# Fitting a small binder to a methyltransferase's helical surface

How does a small protein cover exposed hydrocarbon without stranding the charges beside it? This site poses that problem, with leucine, phenylalanine and methionine side chains lying among lysines on a largely helical surface. The target is a class I SAM-dependent methyltransferase from Hydrotalea, and the binder has 74 residues.

Target sequence: MKRKGTNNKLFMAILKDKLKQLLFVFSLKKYHLRKQLLLAVTPDEKWASCNTILGVHQNKQEILSLIQLLQQNNFEPEVLIEIGTANGGNNLLLASCFPSVQLVIGIDLYVKNTMQIHFYLKDKKVHCIHASSYDATTIQKVKRLIGSYKKGLIFIDGDHCYEGVKADYTGYKNLFGNGGCIAFHDIVPDDFLRYGHATPMWVGDVPIFWKELKAEVDNAIELIDNPEQNGLGIGVLLPQSTQ

Starting binder: MDDADFEDLDREASKREYRRFLRSGGGDSDDPLAAFERAPVLQRLARRLDVTPEQFIQLVRMRAALVGDDDDDD

A model of the two together, with the target as the first chain:
Amino acid sequence: MKRKGTNNKLFMAILKDKLKQLLFVFSLKKYHLRKQLLLAVTPDEKWASCNTILGVHQNKQEILSLIQLLQQNNFEPEVLIEIGTANGGNNLLLASCFPSVQLVIGIDLYVKNTMQIHFYLKDKKVHCIHASSYDATTIQKVKRLIGSYKKGLIFIDGDHCYEGVKADYTGYKNLFGNGGCIAFHDIVPDDFLRYGHATPMWVGDVPIFWKELKAEVDNAIELIDNPEQNGLGIGVLLPQSTQ
Amino acid sequence: MDDADFEDLDREASKREYRRFLRSGGGDSDDPLAAFERAPVLQRLARRLDVTPEQFIQLVRMRAALVGDDDDDD
């Protein structure tokens, strides 16, 4: 007998995604959209294209600031890892803005839009992993996929519980040594975390973990559009490129 | 789904085989699994979708109800 609630919602979400992918197979528009993405030059143009294709759900100024920060630091990642892929729009955007990226790994309990992600990024190696990001088997698979690549961008937006975001950091922080850059989404407290108010924002414990991590490192940068905002925000640990 | 199991699908070959499957009755035929077994491009599509043959037939029925039997030109 099937469980009620969460399992039924997950099953229906998976079915809706599979139907959407079947509809995508026959789309003519996808070729035009991919051409437009490839012709886009600036990060702002790439953002607009990716948002049209799959949706980019981070605050626009914050995600563009991440791209600008990394470009200003001459960071040329070879690998992109996204933990918590949602619709895949952020993966598409980051991979498009960093042509050095040769391997894209998306990790979620269920990764949506896998056909679309593979199609739009078909010039790169793409792996969509349907698993918990902090399972040892998942991490071992990611290590195998990374091979000898030395520079990677890891975007953490998965489990928002304290133990979950800590496990993601701990499991992935050393994959690239000094060539790794780690970004965390949802570092700003939402109204529930601040005031106990109901909110459509859902940052969970990520701001608590980020505050503790930031106090222990010397390479943290915060990308926050408005200091008074309700949730969101991107916390970045820049690469330790001196080694 | 691993990149090693992922193959690019030829849209036109997929559309031709899909339309042939629908014209033979699709998911509503007398034996849709037998028709599916004779459709190698649709079998590749089902594998890429990570669905069983029975689930694929269900998805075809759902898609046909949404867009009909015509070409899906968006």
């Amino acid at each position: 007998m099937k469980r009620k609630g969460t399992n039924n919602k997950l099953f229906m979400a998976i079915l809706k995604d599979k139907l959407k992918q079947l509809l995508f197979v026959f789309s003519l528009k996808k070729y035009h959209l991919r051409k437009q993405l490839l012709l886009a030059v600036t990060p702002d143009e790439k953002w607009a294209s990716c948002n049209t294709i799959l949706g980019v759900h981070q605050n626009k100024q914050e995600i563009l600031s991440l791209i600008q920060l990394l470009q200003q630091n001459n960071f040329e990642p070879e690998v992109l890892i996204e933990i918590g892929t949602a619709n895949g729009g952020n993966n598409l955007l980051l991979a498009s803005c960093f042509p050095s990226v040769q391997l894209v790994i998306g990790i979620d309990l269920y990764v949506k839009n896998t056909m679309q992600i593979h199609f739009y990024l078909k010039d790169k190696k793409v792996h969509c992993i349907h698993a918990s990001s902090y399972d040892a088997t998942t991490i071992q698979k990611v290590k195998r996929l990374i091979g000898s690549y030395k520079k990677g961008l890891i975007f953490i937006d998965g489990d928002h519980c304290y133990e979950g975001v800590k496990a993601d950091y701990t499991g992935y922080k050393n994959l690239f040594g000094n060539g790794g850059c780690i970004a965390f989404h949802d570092i700003v407290p939402d109204d529930f975390l601040r005031y106990g108010h109901a909110t459509p924002m859902w940052v969970g414990d990520v701001p608590i973990f980020w505050k503790e991590l930031k106090a222990e490192v010397d390479n943290a940068i915060e990308l926050i559009d408005n200091p008074e905002q309700n949730g969101l925000g991107i916390g970045v640990l820049l690469p330790q490129s001196t080694q | 789904m691993d990149d090693a199991d992922f193959e690019d699908l030829d849209r036109e070959a997929s559309k031709r085989e899909y339309r042939r499957f629908l014209r033979s009755g699709g998911g509503d035929s007398d034996d849709p699994l037998a028709a599916f077994e004779r459709a190698p491009v649709l079998q590749r599509l089902a594998r890429r979708l990570d669905v069983t043959p029975e689930q694929f037939i269900q998805l075809v029925r759902m898609r046909a109800a949404l867009v009909g039997d015509d070409d899906d030109d968006d």

All structures and outcomes here come from computation, with nothing measured at the bench. Each design makes substitutions in the current lead, initially the starting binder, and is compared with it.

## The binder's third and fourth helices

What does tyrosine in place of Leu59, in helix 4, do?

Result: The modelled interface deteriorates sharply. Leu59 rests against the target's Lys18 and Leu19, whereas the tyrosine design has no reliable pose. A larger, hydroxyl-bearing ring probably fits this spot poorly.

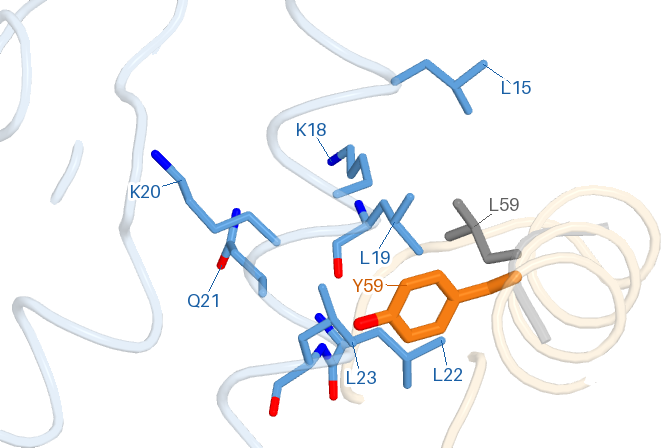
Tyrosine in place of Leu59, overlaid on the earlier pose near target Lys18 and Leu19, with the old side chain gray, the new orange and target residues blue. Dashes in these pictures mark polar contacts in a single prediction; the discussion ignores those that don't recur across predictions.

How does phenylalanine in place of Arg48, in helix 3, fare?

Result: It is predicted to weaken binding. The ring keeps arginine's contact with target Met115 and adds His118, but the binder shifts. Despite new contacts elsewhere, binder Arg11 loses its hold on target Phe26 and Leu28, which may outweigh the gains.

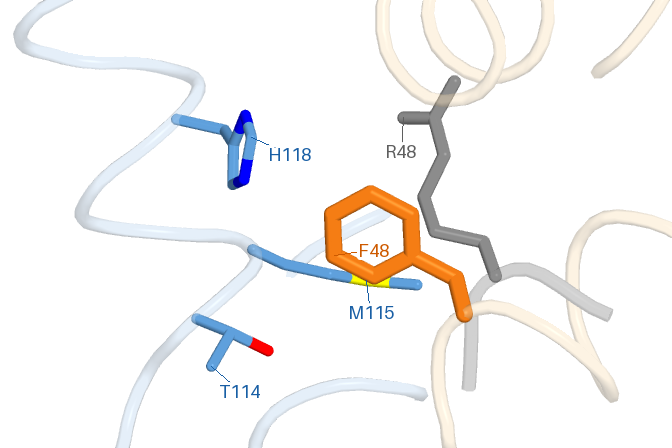
Phenylalanine in place of Arg48, beside target Met115 and His118.

What about leucine in place of Arg48 with glutamate in place of Leu59?

Result: Predicted binding is much weaker, and no dependable pose emerges. Putting a carboxylate where leucine covered target Leu19 is plausibly costly, though the two substitutions cannot be separated.

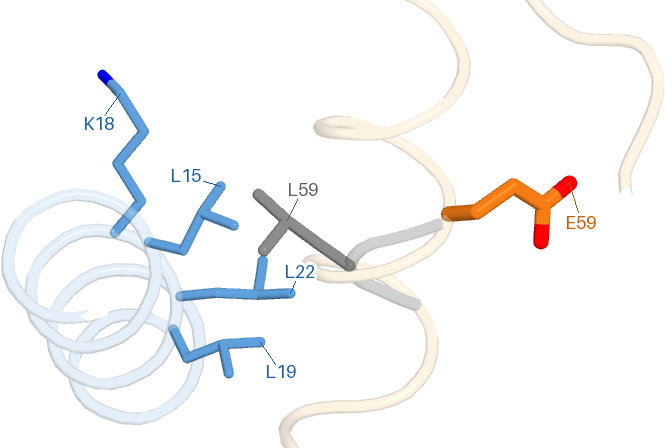
Glutamate in place of Leu59, near target Lys18 and Leu19.

## Around the target's Phe26 and the binder's loops

What follows from alanine in place of Ser14, in helix 1?

Result: The modelled interface improves, and this design becomes the current lead. Serine only grazes target Val25 and Phe26, while alanine settles against Phe26. Its methyl group likely suits the ring better than a hydroxyl does, and alanine also favors helices.

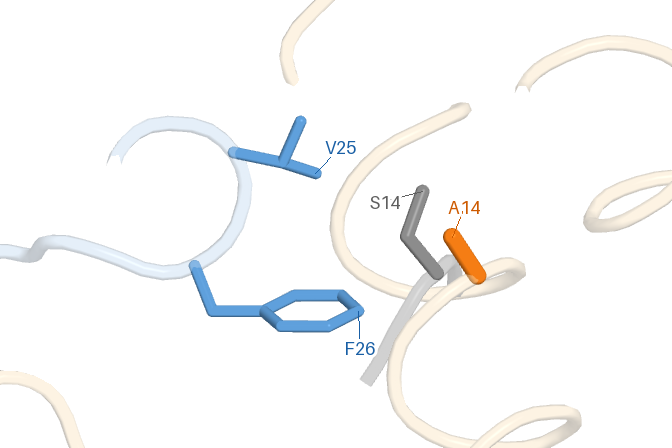
Alanine in place of Ser14, beside target Val25 and Phe26.

How do the loops take glutamine in place of Val51, isoleucine in place of Asp71 and asparagine in place of Asp73?

Result: The modelled interface deteriorates severely, leaving the binder's placement uncertain. In the current lead, Val51 meets target Lys18, Asp71 brushes Phe26 and Asp73 touches Leu28. Losing valine's compact nonpolar contact could matter, but any of the three may be responsible.

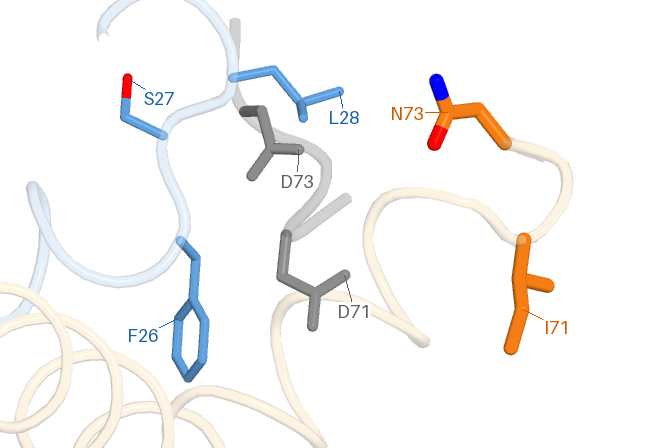
Isoleucine in place of Asp71 and asparagine in place of Asp73, overlaid on the earlier pose near target Phe26, Ser27 and Leu28.

What happens with isoleucine in place of Leu9, phenylalanine in place of Lys15 and glutamine in place of Arg48?

Result: Together they are predicted to strengthen binding, and all three pass into the current lead. Ile9, in the opening loop, reaches target Val25, where leucine made no lasting contact. Phe15 lies against target Phe26 as lysine did, while Gln48 merely skims Met115. Extra nonpolar cover may explain the gain, though no one substitution can claim it.

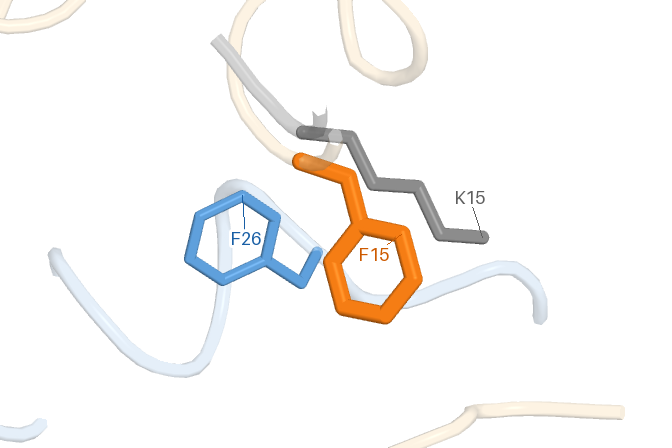
Phenylalanine in place of Lys15, against target Phe26.

## Helix 4 and the start of helix 1

What is the effect of alanine in place of Leu66, in helix 4?

Result: Binding is expected to weaken. In the current lead, Leu66 touches target Leu23; alanine keeps no stable contact, and binder Arg63 also parts from target Phe26. A methyl group seems too short to fill the space.

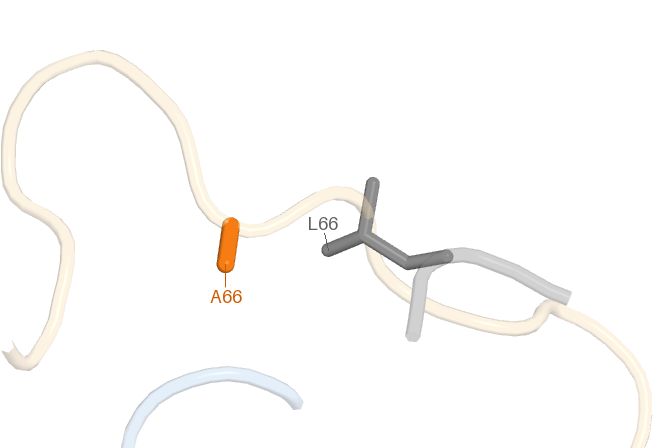
Alanine in place of Leu66, with the old binder overlaid on the new pose and no target residue near enough to draw.

How does glutamine in place of Arg11, in helix 1, compare?

Result: The modelled interface deteriorates. Arginine hydrogen-bonds to the backbone of target Phe26 and lies along Phe26, Leu28 and Tyr31. Glutamine trades these for a hydrogen bond to target Lys30, and binder Asp3 loses its bond to the backbone of target Cys128. Arginine's combination of reach, packing surface and hydrogen-bond donors appears hard to replace.

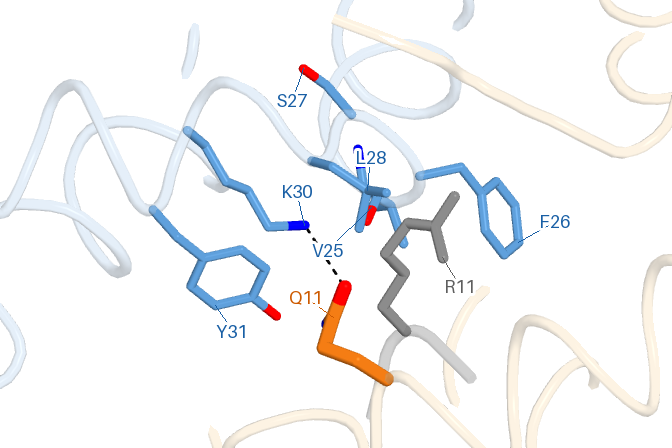
Glutamine in place of Arg11, near target Phe26, Leu28, Lys30 and Tyr31.

And proline in place of Phe6, in the opening loop, with aspartate in place of Arg11?

Result: The pair is predicted to weaken binding. Asp11 forms a salt bridge with target Lys30 and a hydrogen bond to Tyr31, but gives up arginine's backbone bond and packing. Pro6 keeps target His118 and loses Met115. Exposed polar contacts may repay little of the lost packing, although either substitution could contribute.

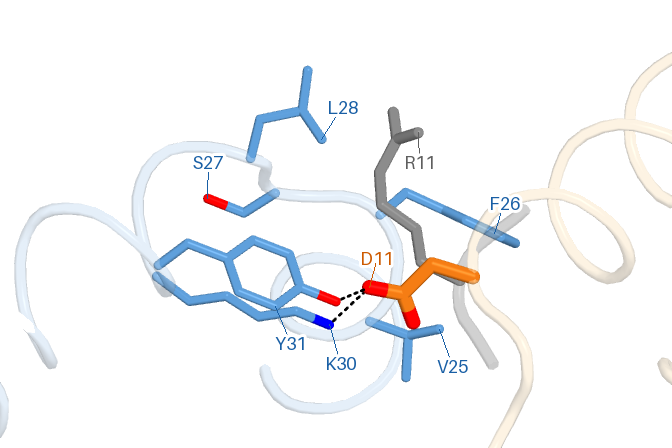
Aspartate in place of Arg11, near target Phe26, Lys30 and Tyr31.

## Both sides of the target's Phe26

What comes of methionine in place of Phe15, in helix 1, with glutamate in place of Gln55, in helix 4?

Result: The modelled interface improves, and the current lead takes on both. Met15 touches target Phe26 just as phenylalanine did, and neither residue at 55 holds a target contact. Methionine's flexibility might help, but the contacts do not explain the gain.

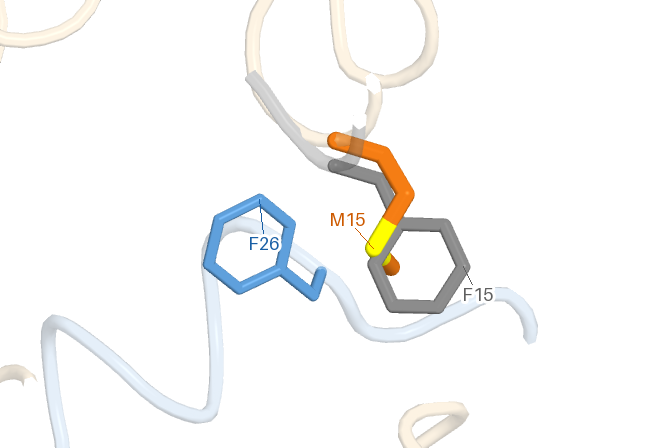
Methionine in place of Phe15, against target Phe26.

How does helix 4 respond to aspartate in place of Leu59 and tyrosine in place of Arg63?

Result: Predicted binding falls steeply, with no trustworthy pose. Leu59 covers target Lys18 and Leu19, and Arg63 stretches across Leu22, Leu23 and Phe26. A short acid and a rigid ring probably cannot reproduce that fit, though their separate costs are unknown.

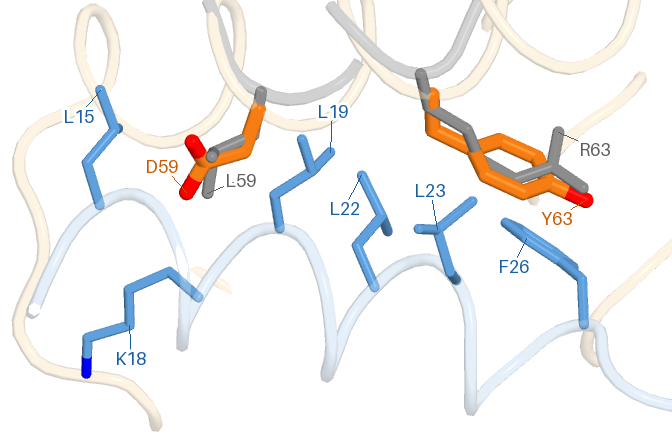
Aspartate in place of Leu59 and tyrosine in place of Arg63, overlaid on the earlier pose near target Lys18, Leu19, Leu22, Leu23 and Phe26.

What about serine in place of Ala14, lysine in place of Met15 and arginine in place of Gln48?

Result: Restoring these starting residues is predicted to weaken binding. Ser14 and Lys15 still touch target Phe26, and Arg48 regains Met115, but binder Ile9 leaves target Val25 and binder Asp3 leaves target His127. The result fits a preference for nonpolar neighbors around Phe26, without isolating it.

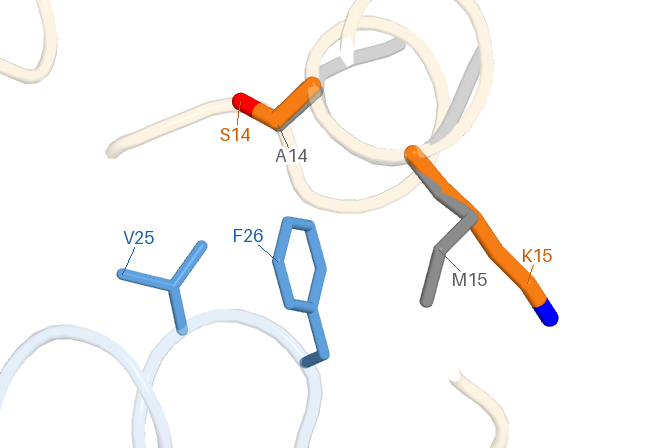
Serine in place of Ala14 and lysine in place of Met15, beside target Val25 and Phe26.

## The periphery and the opening loop

What do glutamate in place of Arg20, leucine in place of Ala39 and proline in place of Asp69 do?

Result: The modelled interface is about as good as before, so the current lead stays. These positions, the first in helix 1 and the others in loops, make no sustained target contact before or after, which probably explains the tolerance.

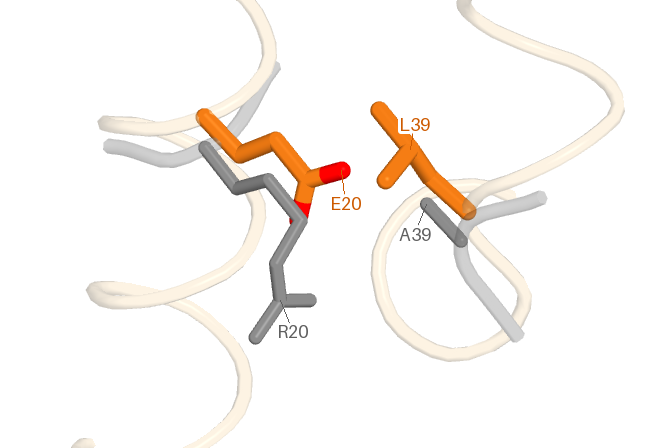
Glutamate in place of Arg20 and leucine in place of Ala39, with no target residue near enough to draw.

What of tyrosine in place of Phe6, glutamate in place of Arg20 and glycine in place of Asp71?

Result: Predicted binding holds roughly level, and none is kept. Tyr6 preserves the contacts with target Met115 and His118, position 20 stays off the interface, and position 71 still only brushes target Phe26.

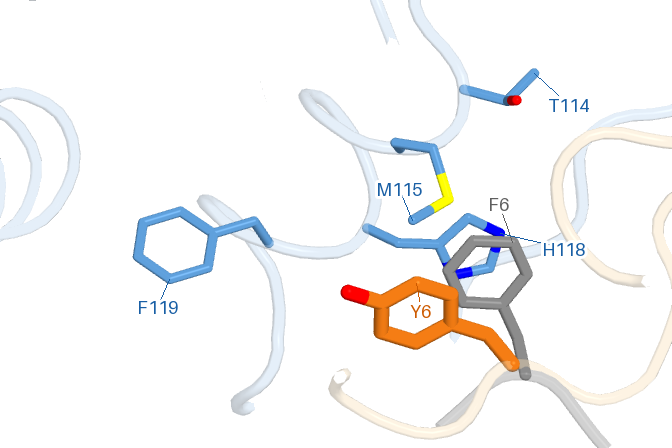
Tyrosine in place of Phe6, beside target Met115 and His118.

What does tyrosine in place of Phe6 do alone?

Result: The modelled interface is essentially unchanged, and the current lead stands. Either ring lies against target Met115 and His118, so the hydroxyl appears to be tolerated without adding anything.

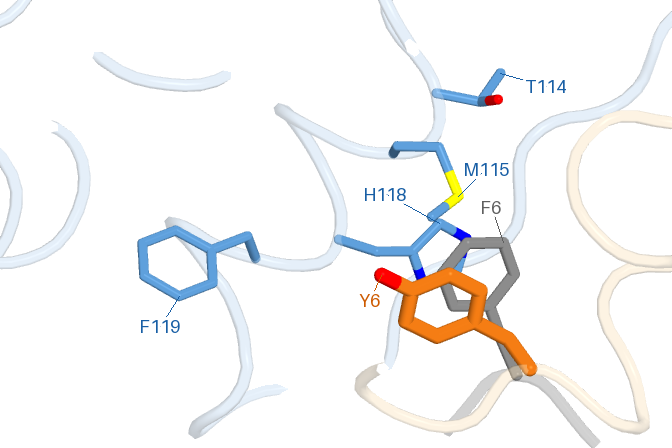
Tyrosine in place of Phe6 as a single substitution, near target Met115, His118 and Phe119.

## What this surface asks of a binder

The best design carries Ile9, Ala14, Met15, Gln48 and Glu55. Its modelled interface is confidently placed and far better than the starting one.

Final binder: MDDADFEDIDREAAMREYRRFLRSGGGDSDDPLAAFERAPVLQRLARQLDVTPEEFIQLVRMRAALVGDDDDDD

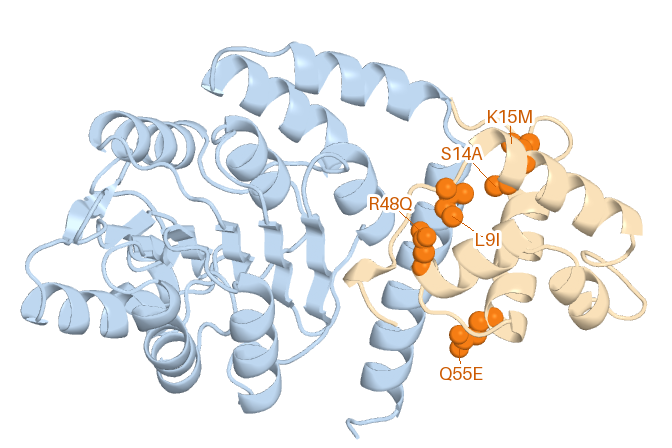
The final complex, with the target pale blue, the binder pale orange and side chains that differ from the start as orange spheres.

The predictions favor close nonpolar cover of the target helix running from Lys18 to Phe26. On the binder, that means leucine at 59 and 66 against target Leu19, a small alanine at 14 and, less certainly, methionine at 15 beside target Phe26, and isoleucine at 9 on target Val25. They favor arginine at 11, which both packs and bonds to the target backbone. Binder Val51 and Arg63 look worth keeping, though neither is tested alone, and either phenylalanine or tyrosine serves at 6 against target Met115 and His118.

The predictions argue against tyrosine and probably acids at binder position 59, phenylalanine at 48, alanine at 66, and trading Arg11 for a shorter polar residue, even one that gains a bond to target Lys30.